Shaping a nanobody against a nitronate monooxygenase domain

The target was a eukaryotic protein containing a nitronate monooxygenase domain. Its site combined helical residues with neighbouring loops and a short piece of strand.

Target sequence: MISMDGFDCGCHPDEEDIGNWVLLAQAAQELQIPFVASGGSATGSQLAAALAMGAEGLNMGTRLMATKEAPIHQGIKEALVKAKGTDTTHVMRTLGNTERVYKNKVVIECRDIEAKQPGEFEAIRRLVSGENYRKSFQETGDAETSVWSCGQSIGLIKDIPSCKDLLESMVAEAEDIIRNRLMSKL

Starting nanobody: QVQLQESGGGLVQPGGSLRLSCAASGLIFGRSFNSWYRQAPGKERELVATTNSGDRGKQYADSVKGRFTISRDNAKNTVSLQMNSLKPEDTAVYYCNLYIFDGFGHNDYWGQGTQVTVSS

Predicted starting complex, target first:
């Protein structure tokens, strides 16, 4: 089974800006093996849509960070709930290693440096350090002091449930959509 | 955990060549940068060359441009530094570095270093 956020293996390099909607439809046409939709998903309606497009399910990263069980500081979880989908941006594009990250003070500094010194990893290496990440995620809960990956689904995250409650509610929402909303359109 | 092992250092005459190799063991997820750094006695460690996981976006110190080439073989999980036209000032301990961003953290791994000596 293939995760589609890893669809970079020949069809869509990570430097191509192809939205997940089109990517999933292309995967359904081209893949001969089962796949899951990854990236950008946080809701049961997105689960229902992914299934309709031919995916076997979802692979979620950002949504699961905002759960009771996630082993990260409460301050990071609260930042996820407050954020909008437009609170992400890219770093390291000039290095051919683009990452979508939470837009914060450190990221803005990284982008300013990259604009002046494109392609120079050493110029930003200190700002993207694992020590900064570990401190913000495990010690301080300060979302502004490290570079960390998150998707645009951050704007769909409004609570911090248990993993069990999250997964059950997403499945229930998807089933309701399939059985009631979609059937009513036939 | 990722572990890095350098090889290929040694003694060489000025104008000669060496090929350094760095093998990574362990699981590597996400995007990464491979770099070579060097440190001569009494000097600070300096970047020599870097490349990314797609073996693109290569960067070189001005002092080695045109003489050194970094390359990465993802199938073998190795990064190499081809060092041509070596000069006495290239004498240093060379360190392999792997920086990984896997969506849950940033990890920075270093090898133990390999000595390169260019005898004048």

All structures and binding outcomes here came from computation, and none was measured. Residues are numbered sequentially along each chain, without an antibody scheme. Every replacement was made in the nanobody, on the best design so far, which we will call the incumbent.

1. We begin with R31S + G105F, in CDR1 and CDR3, which left predicted binding unchanged. Serine still lay against the target's N97 but lost arginine's hydrogen bond to the T98 backbone. Phenylalanine, like the glycine before it, only grazed the target's Y133. The starting design remained the incumbent.

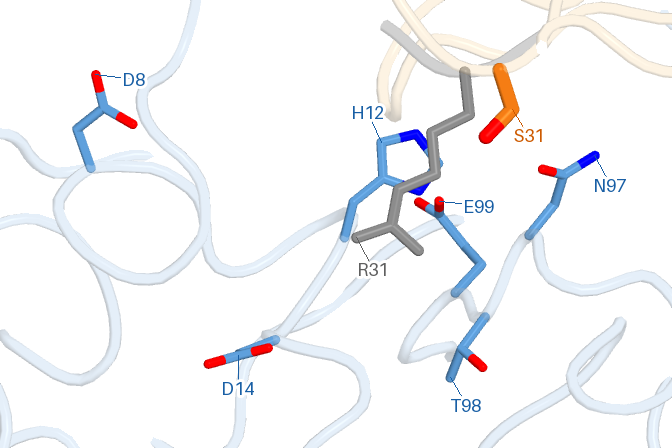
R31S near target N97 and T98, with the old side chain gray, the new one orange and target residues blue. Here and below, any dashes link polar atoms that lie close in one sampled model; the description keeps to bonds found in a majority of the models.

2. With N52V + R56L, both in CDR2, predicted affinity held level. Valine could not make asparagine's hydrogen bond to the target's L95 backbone, and leucine gave up a faint contact with target G96. Neither interaction seemed essential, and the pair was set aside.

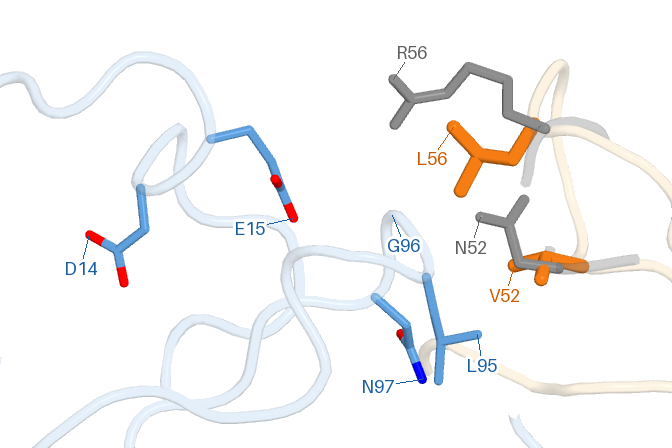
N52V + R56L beside target L95, G96 and N97.

3. D108L, in CDR3, reduced predicted binding. Aspartate had formed a salt bridge with the target's R125, and with leucine the nanobody could no longer be placed reliably. Removing the arginine's charged partner was the likely cause, and D108 stayed.

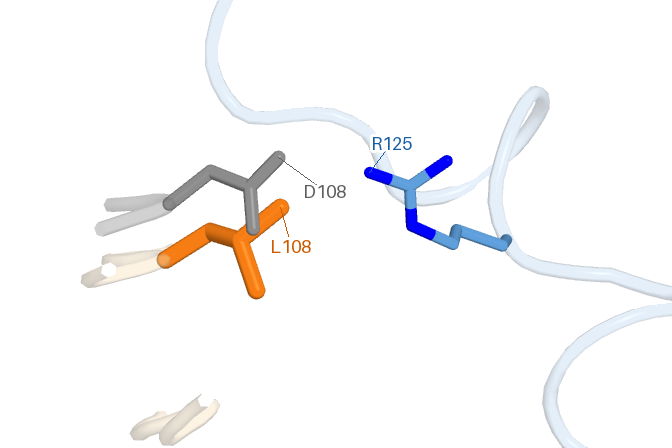
D108L opposite target R125.

4. F104W, also in CDR3, made no real difference to predicted affinity. The hydrogen bond to target Y133 survived, as it came from the nanobody's backbone. Some CDR1 and CDR2 contacts slipped, the larger ring brought no evident benefit, and phenylalanine was retained.

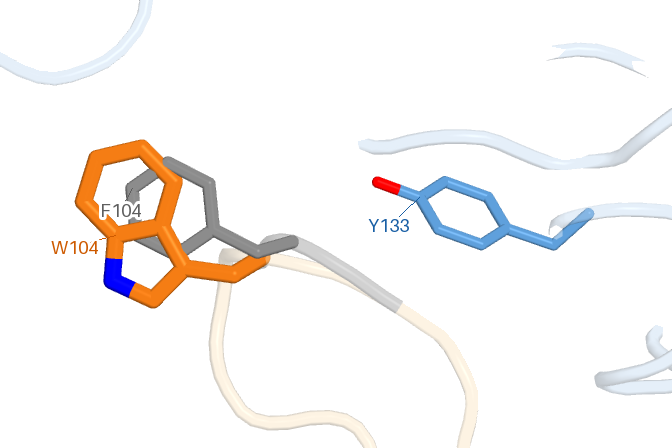
F104W next to target Y133.

5. After N97M, at the start of the nanobody's CDR3, the modelled interface was about as good as before. Asparagine had hydrogen-bonded to target R125, whereas methionine only brushed R125 and F121. That bond appeared dispensable, perhaps because D108 still engaged the arginine. The incumbent stood.

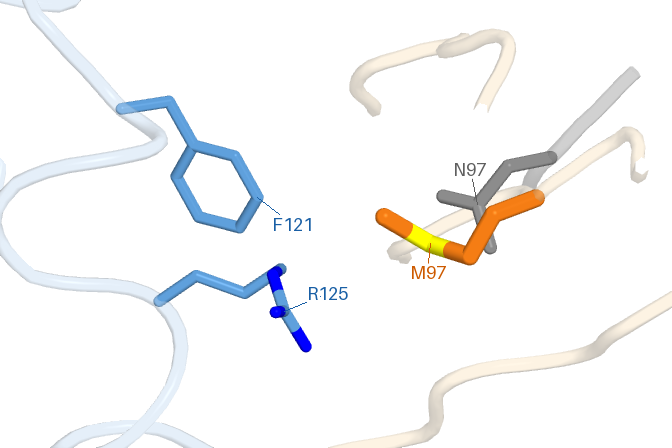
N97M near target F121 and R125.

6. G57Q, in CDR2, was predicted to bind better. Glycine had scarcely reached target G119, while glutamine rested against L95 and hydrogen-bonded to the G96 backbone. A side chain with a polar tip could use that exposed backbone, which probably outweighed the contacts the nanobody's H106 lost with target Y133 and V147. This design became the incumbent.

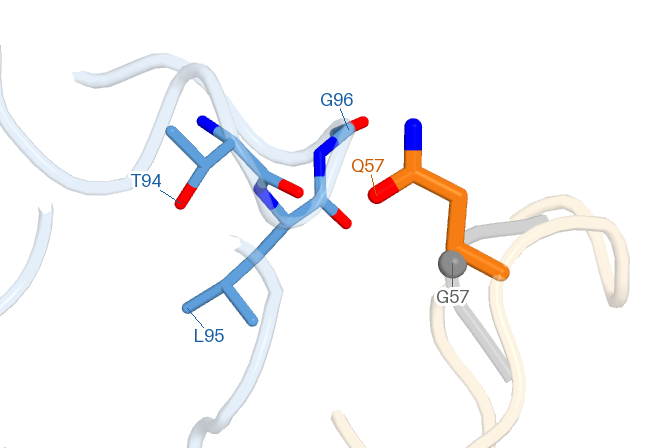
G57Q alongside target T94, L95 and G96.

7. Predicted affinity rose with F101R, in CDR3. In the incumbent, phenylalanine had leaned on the target's C11 and H12. Arginine instead lay along M92 and E99, formed a salt bridge with E99 and hydrogen-bonded to the backbones of V128 and V147. A long, positive side chain plausibly suited this patch of carboxylate and backbone oxygens, and R101 was carried forward.

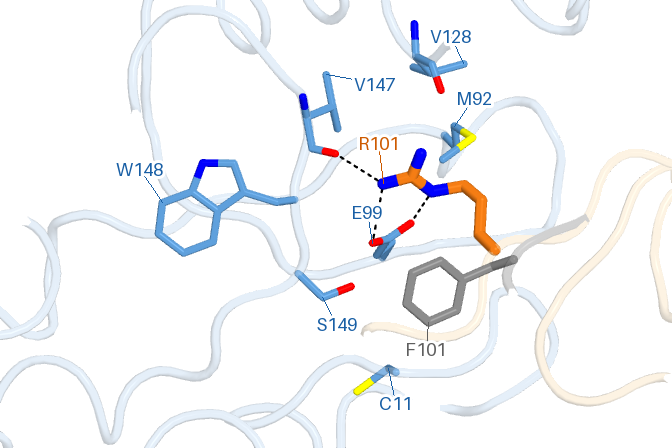
F101R among target M92, E99, V128 and V147.

8. D108Y was a far poorer predicted binder. The salt bridge to target R125 was gone, and no dependable pose emerged. Leucine and tyrosine differ in size and polarity but both lack charge, which pointed to the carboxylate as the important feature. D108 was kept.

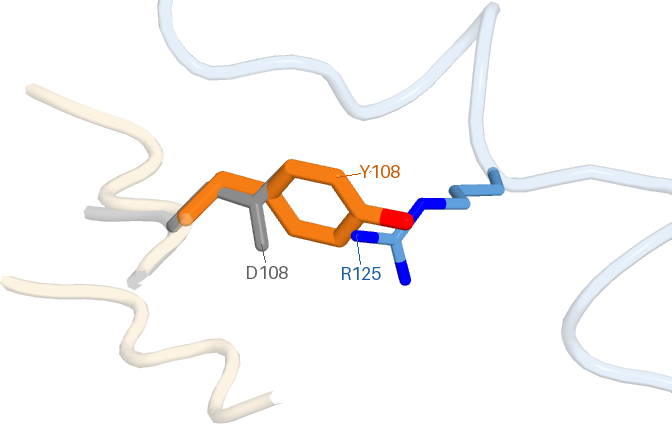
D108Y and target R125, with the variant laid onto the earlier design's pose.

9. The modelled interface deteriorated with Q59R + R101Y, in CDR2 and CDR3. R59 added a salt bridge to target E120, which glutamine had simply rested against. Y101 reached the target's H12 and N97 but gave up the E99 salt bridge and the backbone bonds to V128 and V147. That trade may have been costly, although the two replacements could not be judged separately. Neither was adopted.

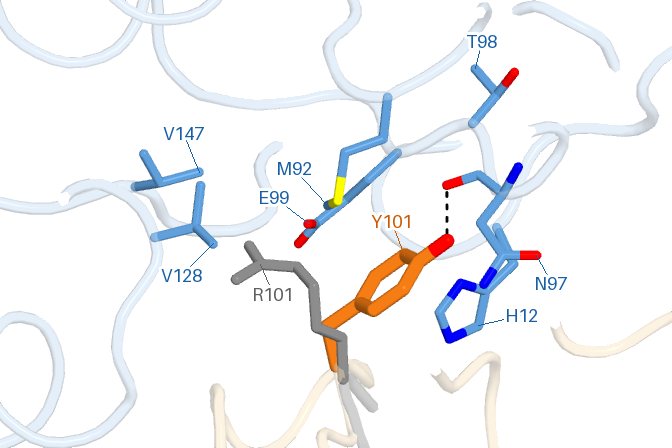
R101Y among target H12, M92, N97 and E99.

10. F33G, in CDR1, sharply reduced predicted binding. The ring had nestled among the target's M92, L95, N97 and F121, and without it the model found no trustworthy placement. Glycine probably left this largely hydrophobic patch uncovered, and may also have loosened the loop. It was discarded.

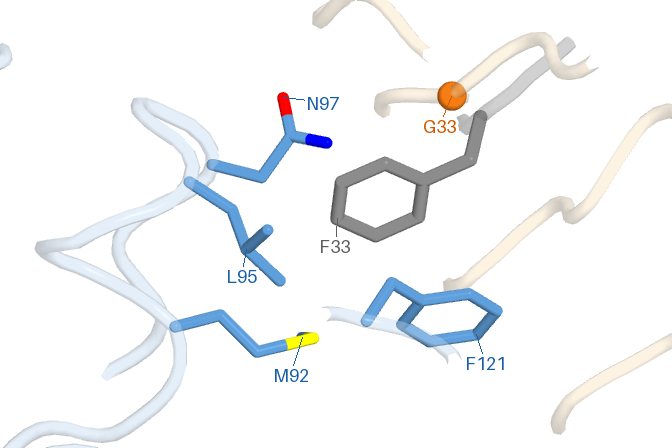
F33G facing target M92, L95, N97 and F121.

11. With Y99W, in CDR3, the modelled interface improved. Tyrosine had contacted target F121 and V128 and hydrogen-bonded to the V128 backbone. Tryptophan lost that bond but kept both contacts and extended to M92. Broader hydrophobic coverage seemed worth more than the hydroxyl, and W99 joined the incumbent.

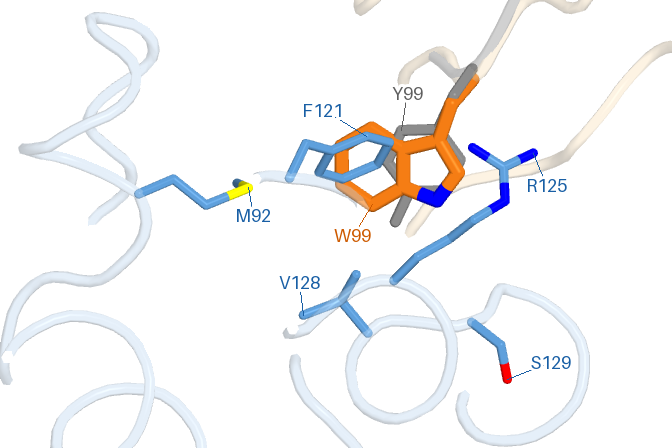
Y99W against target M92, F121 and V128.

12. F33L + N107Y, in CDR1 and CDR3, gave a better predicted binder. Leucine held on to target N97 and F121 while releasing M92 and L95. At 107, a hydrogen bond to target R134 gave way to tyrosine lying against that arginine, and the nanobody's H106 backbone gained a bond to it. Neither replacement could be credited alone, but position 33 evidently did not require a ring in this setting. Both were carried forward.

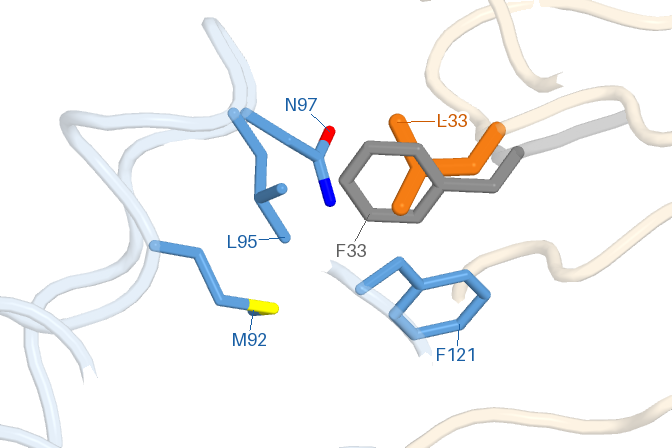
F33L near target M92, L95, N97 and F121.

13. Predicted affinity fell with G103Q, in CDR3. Glycine had made only glancing contact with target Y133, and glutamine did little more with Y133 and C11. Elsewhere, the nanobody's Q59 lost its hold on target E120 and F121, and its F104 left target G61. The added side chain may have shifted the pose, so glycine stayed.

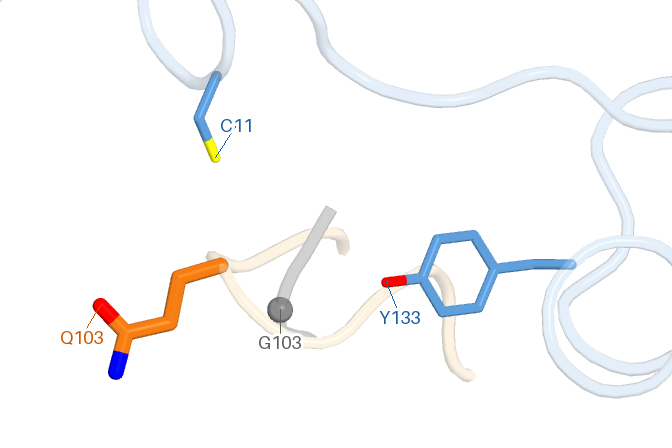
G103Q near target C11 and Y133.

14. R101V was predicted to bind worse. By now the incumbent's arginine only skimmed target G10, C11, E99 and S149, so a lost salt bridge could not readily explain the result. Valine made contact with H12 and E99, but the nanobody's F104 came away from target Y133. The short, branched side chain may have changed how CDR3 sat, and R101 remained.

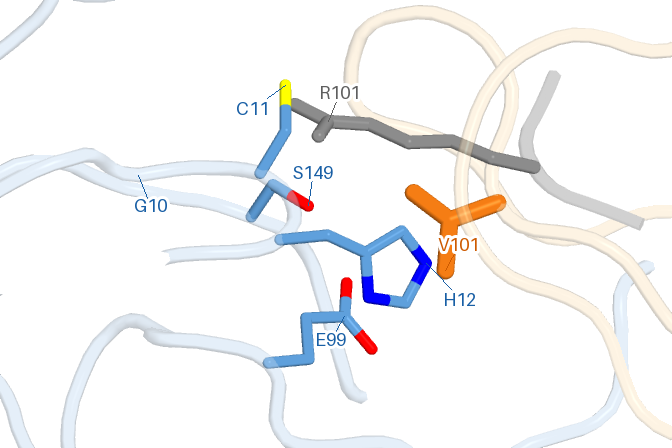
R101V near target C11, H12, E99 and S149.

15. Predicted binding was essentially unchanged by Q57N. The incumbent's glutamine lay against target L95 and G96 and now hydrogen-bonded to the T94 backbone. The shorter asparagine kept the packing without the bond, suggesting that covering this surface mattered more. Q57 was retained.

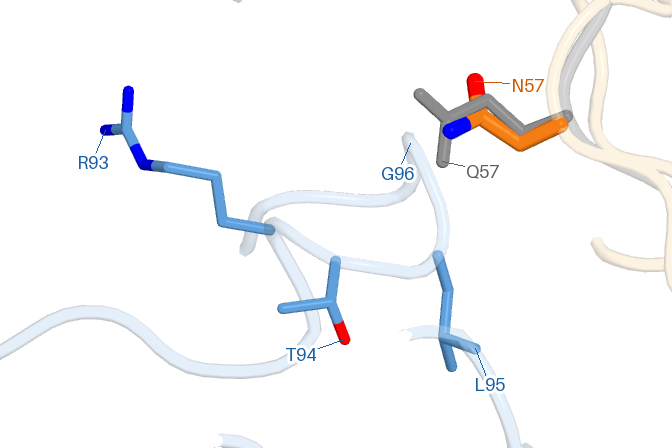
Q57N beside target T94, L95 and G96.

16. H106M, in CDR3, made a poorer predicted binder. Histidine's backbone had hydrogen-bonded to target R134, whereas methionine turned to E99 and V147, its backbone bonding to G130. The nanobody's Y107 lost R134 and its F104 lost F137. The new contacts apparently did not repay this rearrangement, and histidine was kept.

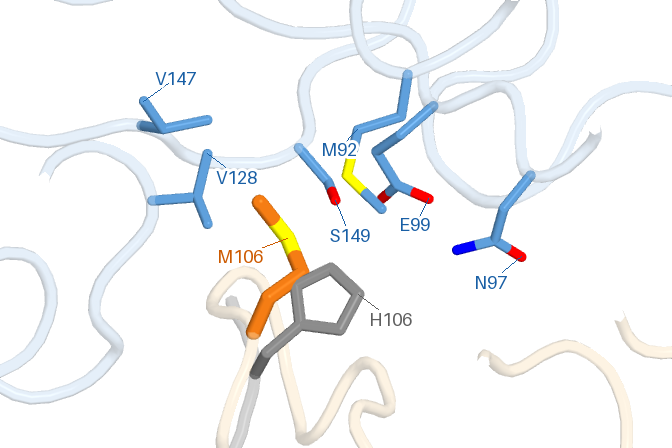
H106M near target E99 and V147.

17. G103V lowered predicted affinity. Valine added only a slight touch on target C11 and Y133, and the nanobody's Q59 and F104 lost the same contacts as with glutamine. Polar and hydrophobic side chains had fared alike, suggesting that the loop needed glycine's small size or backbone freedom. The incumbent was unchanged.

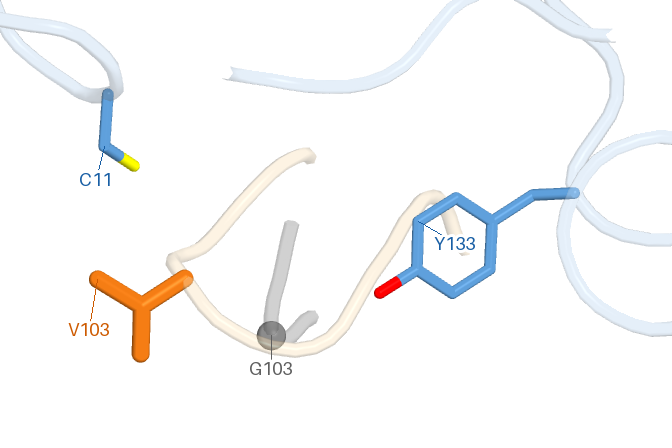
G103V beside target C11 and Y133.

The best design overall was design 12, carrying F33L + G57Q + Y99W + F101R + N107Y. It had a confidently modelled interface and was predicted to bind far better than the starting nanobody.

Final nanobody: QVQLQESGGGLVQPGGSLRLSCAASGLIFGRSLNSWYRQAPGKERELVATTNSGDRQKQYADSVKGRFTISRDNAKNTVSLQMNSLKPEDTAVYYCNLWIRDGFGHYDYWGQGTQVTVSS

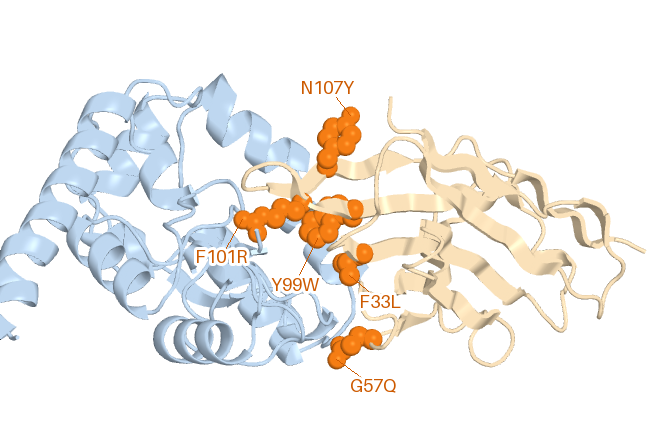
The final complex, with the target pale blue, the nanobody pale orange and side chains that differ from the start as orange spheres.

So what did this target want? The predictions favored an acidic residue at nanobody position 108 facing target R125, an arginine also held by the nanobody's framework Y37 and its N97. They favored hydrophobic cover around target M92, F121 and V128, with tryptophan at 99 and leucine or phenylalanine at 33. An amide side chain at 57 suited target L95 and G96, and arginine was the best residue tried at 101, near target E99, although its contacts varied between models.

Further along the nanobody's CDR3, the favored arrangement kept glycine at 103, let F104 cover target G61, M65, Y133 and F137, and set H106 and Y107 against target R134. The predictions argued against uncharged replacements at 108, glycine at 33, added bulk at 103, valine at 101 and methionine at 106. New contacts did not reliably help when neighbouring residues lost their own.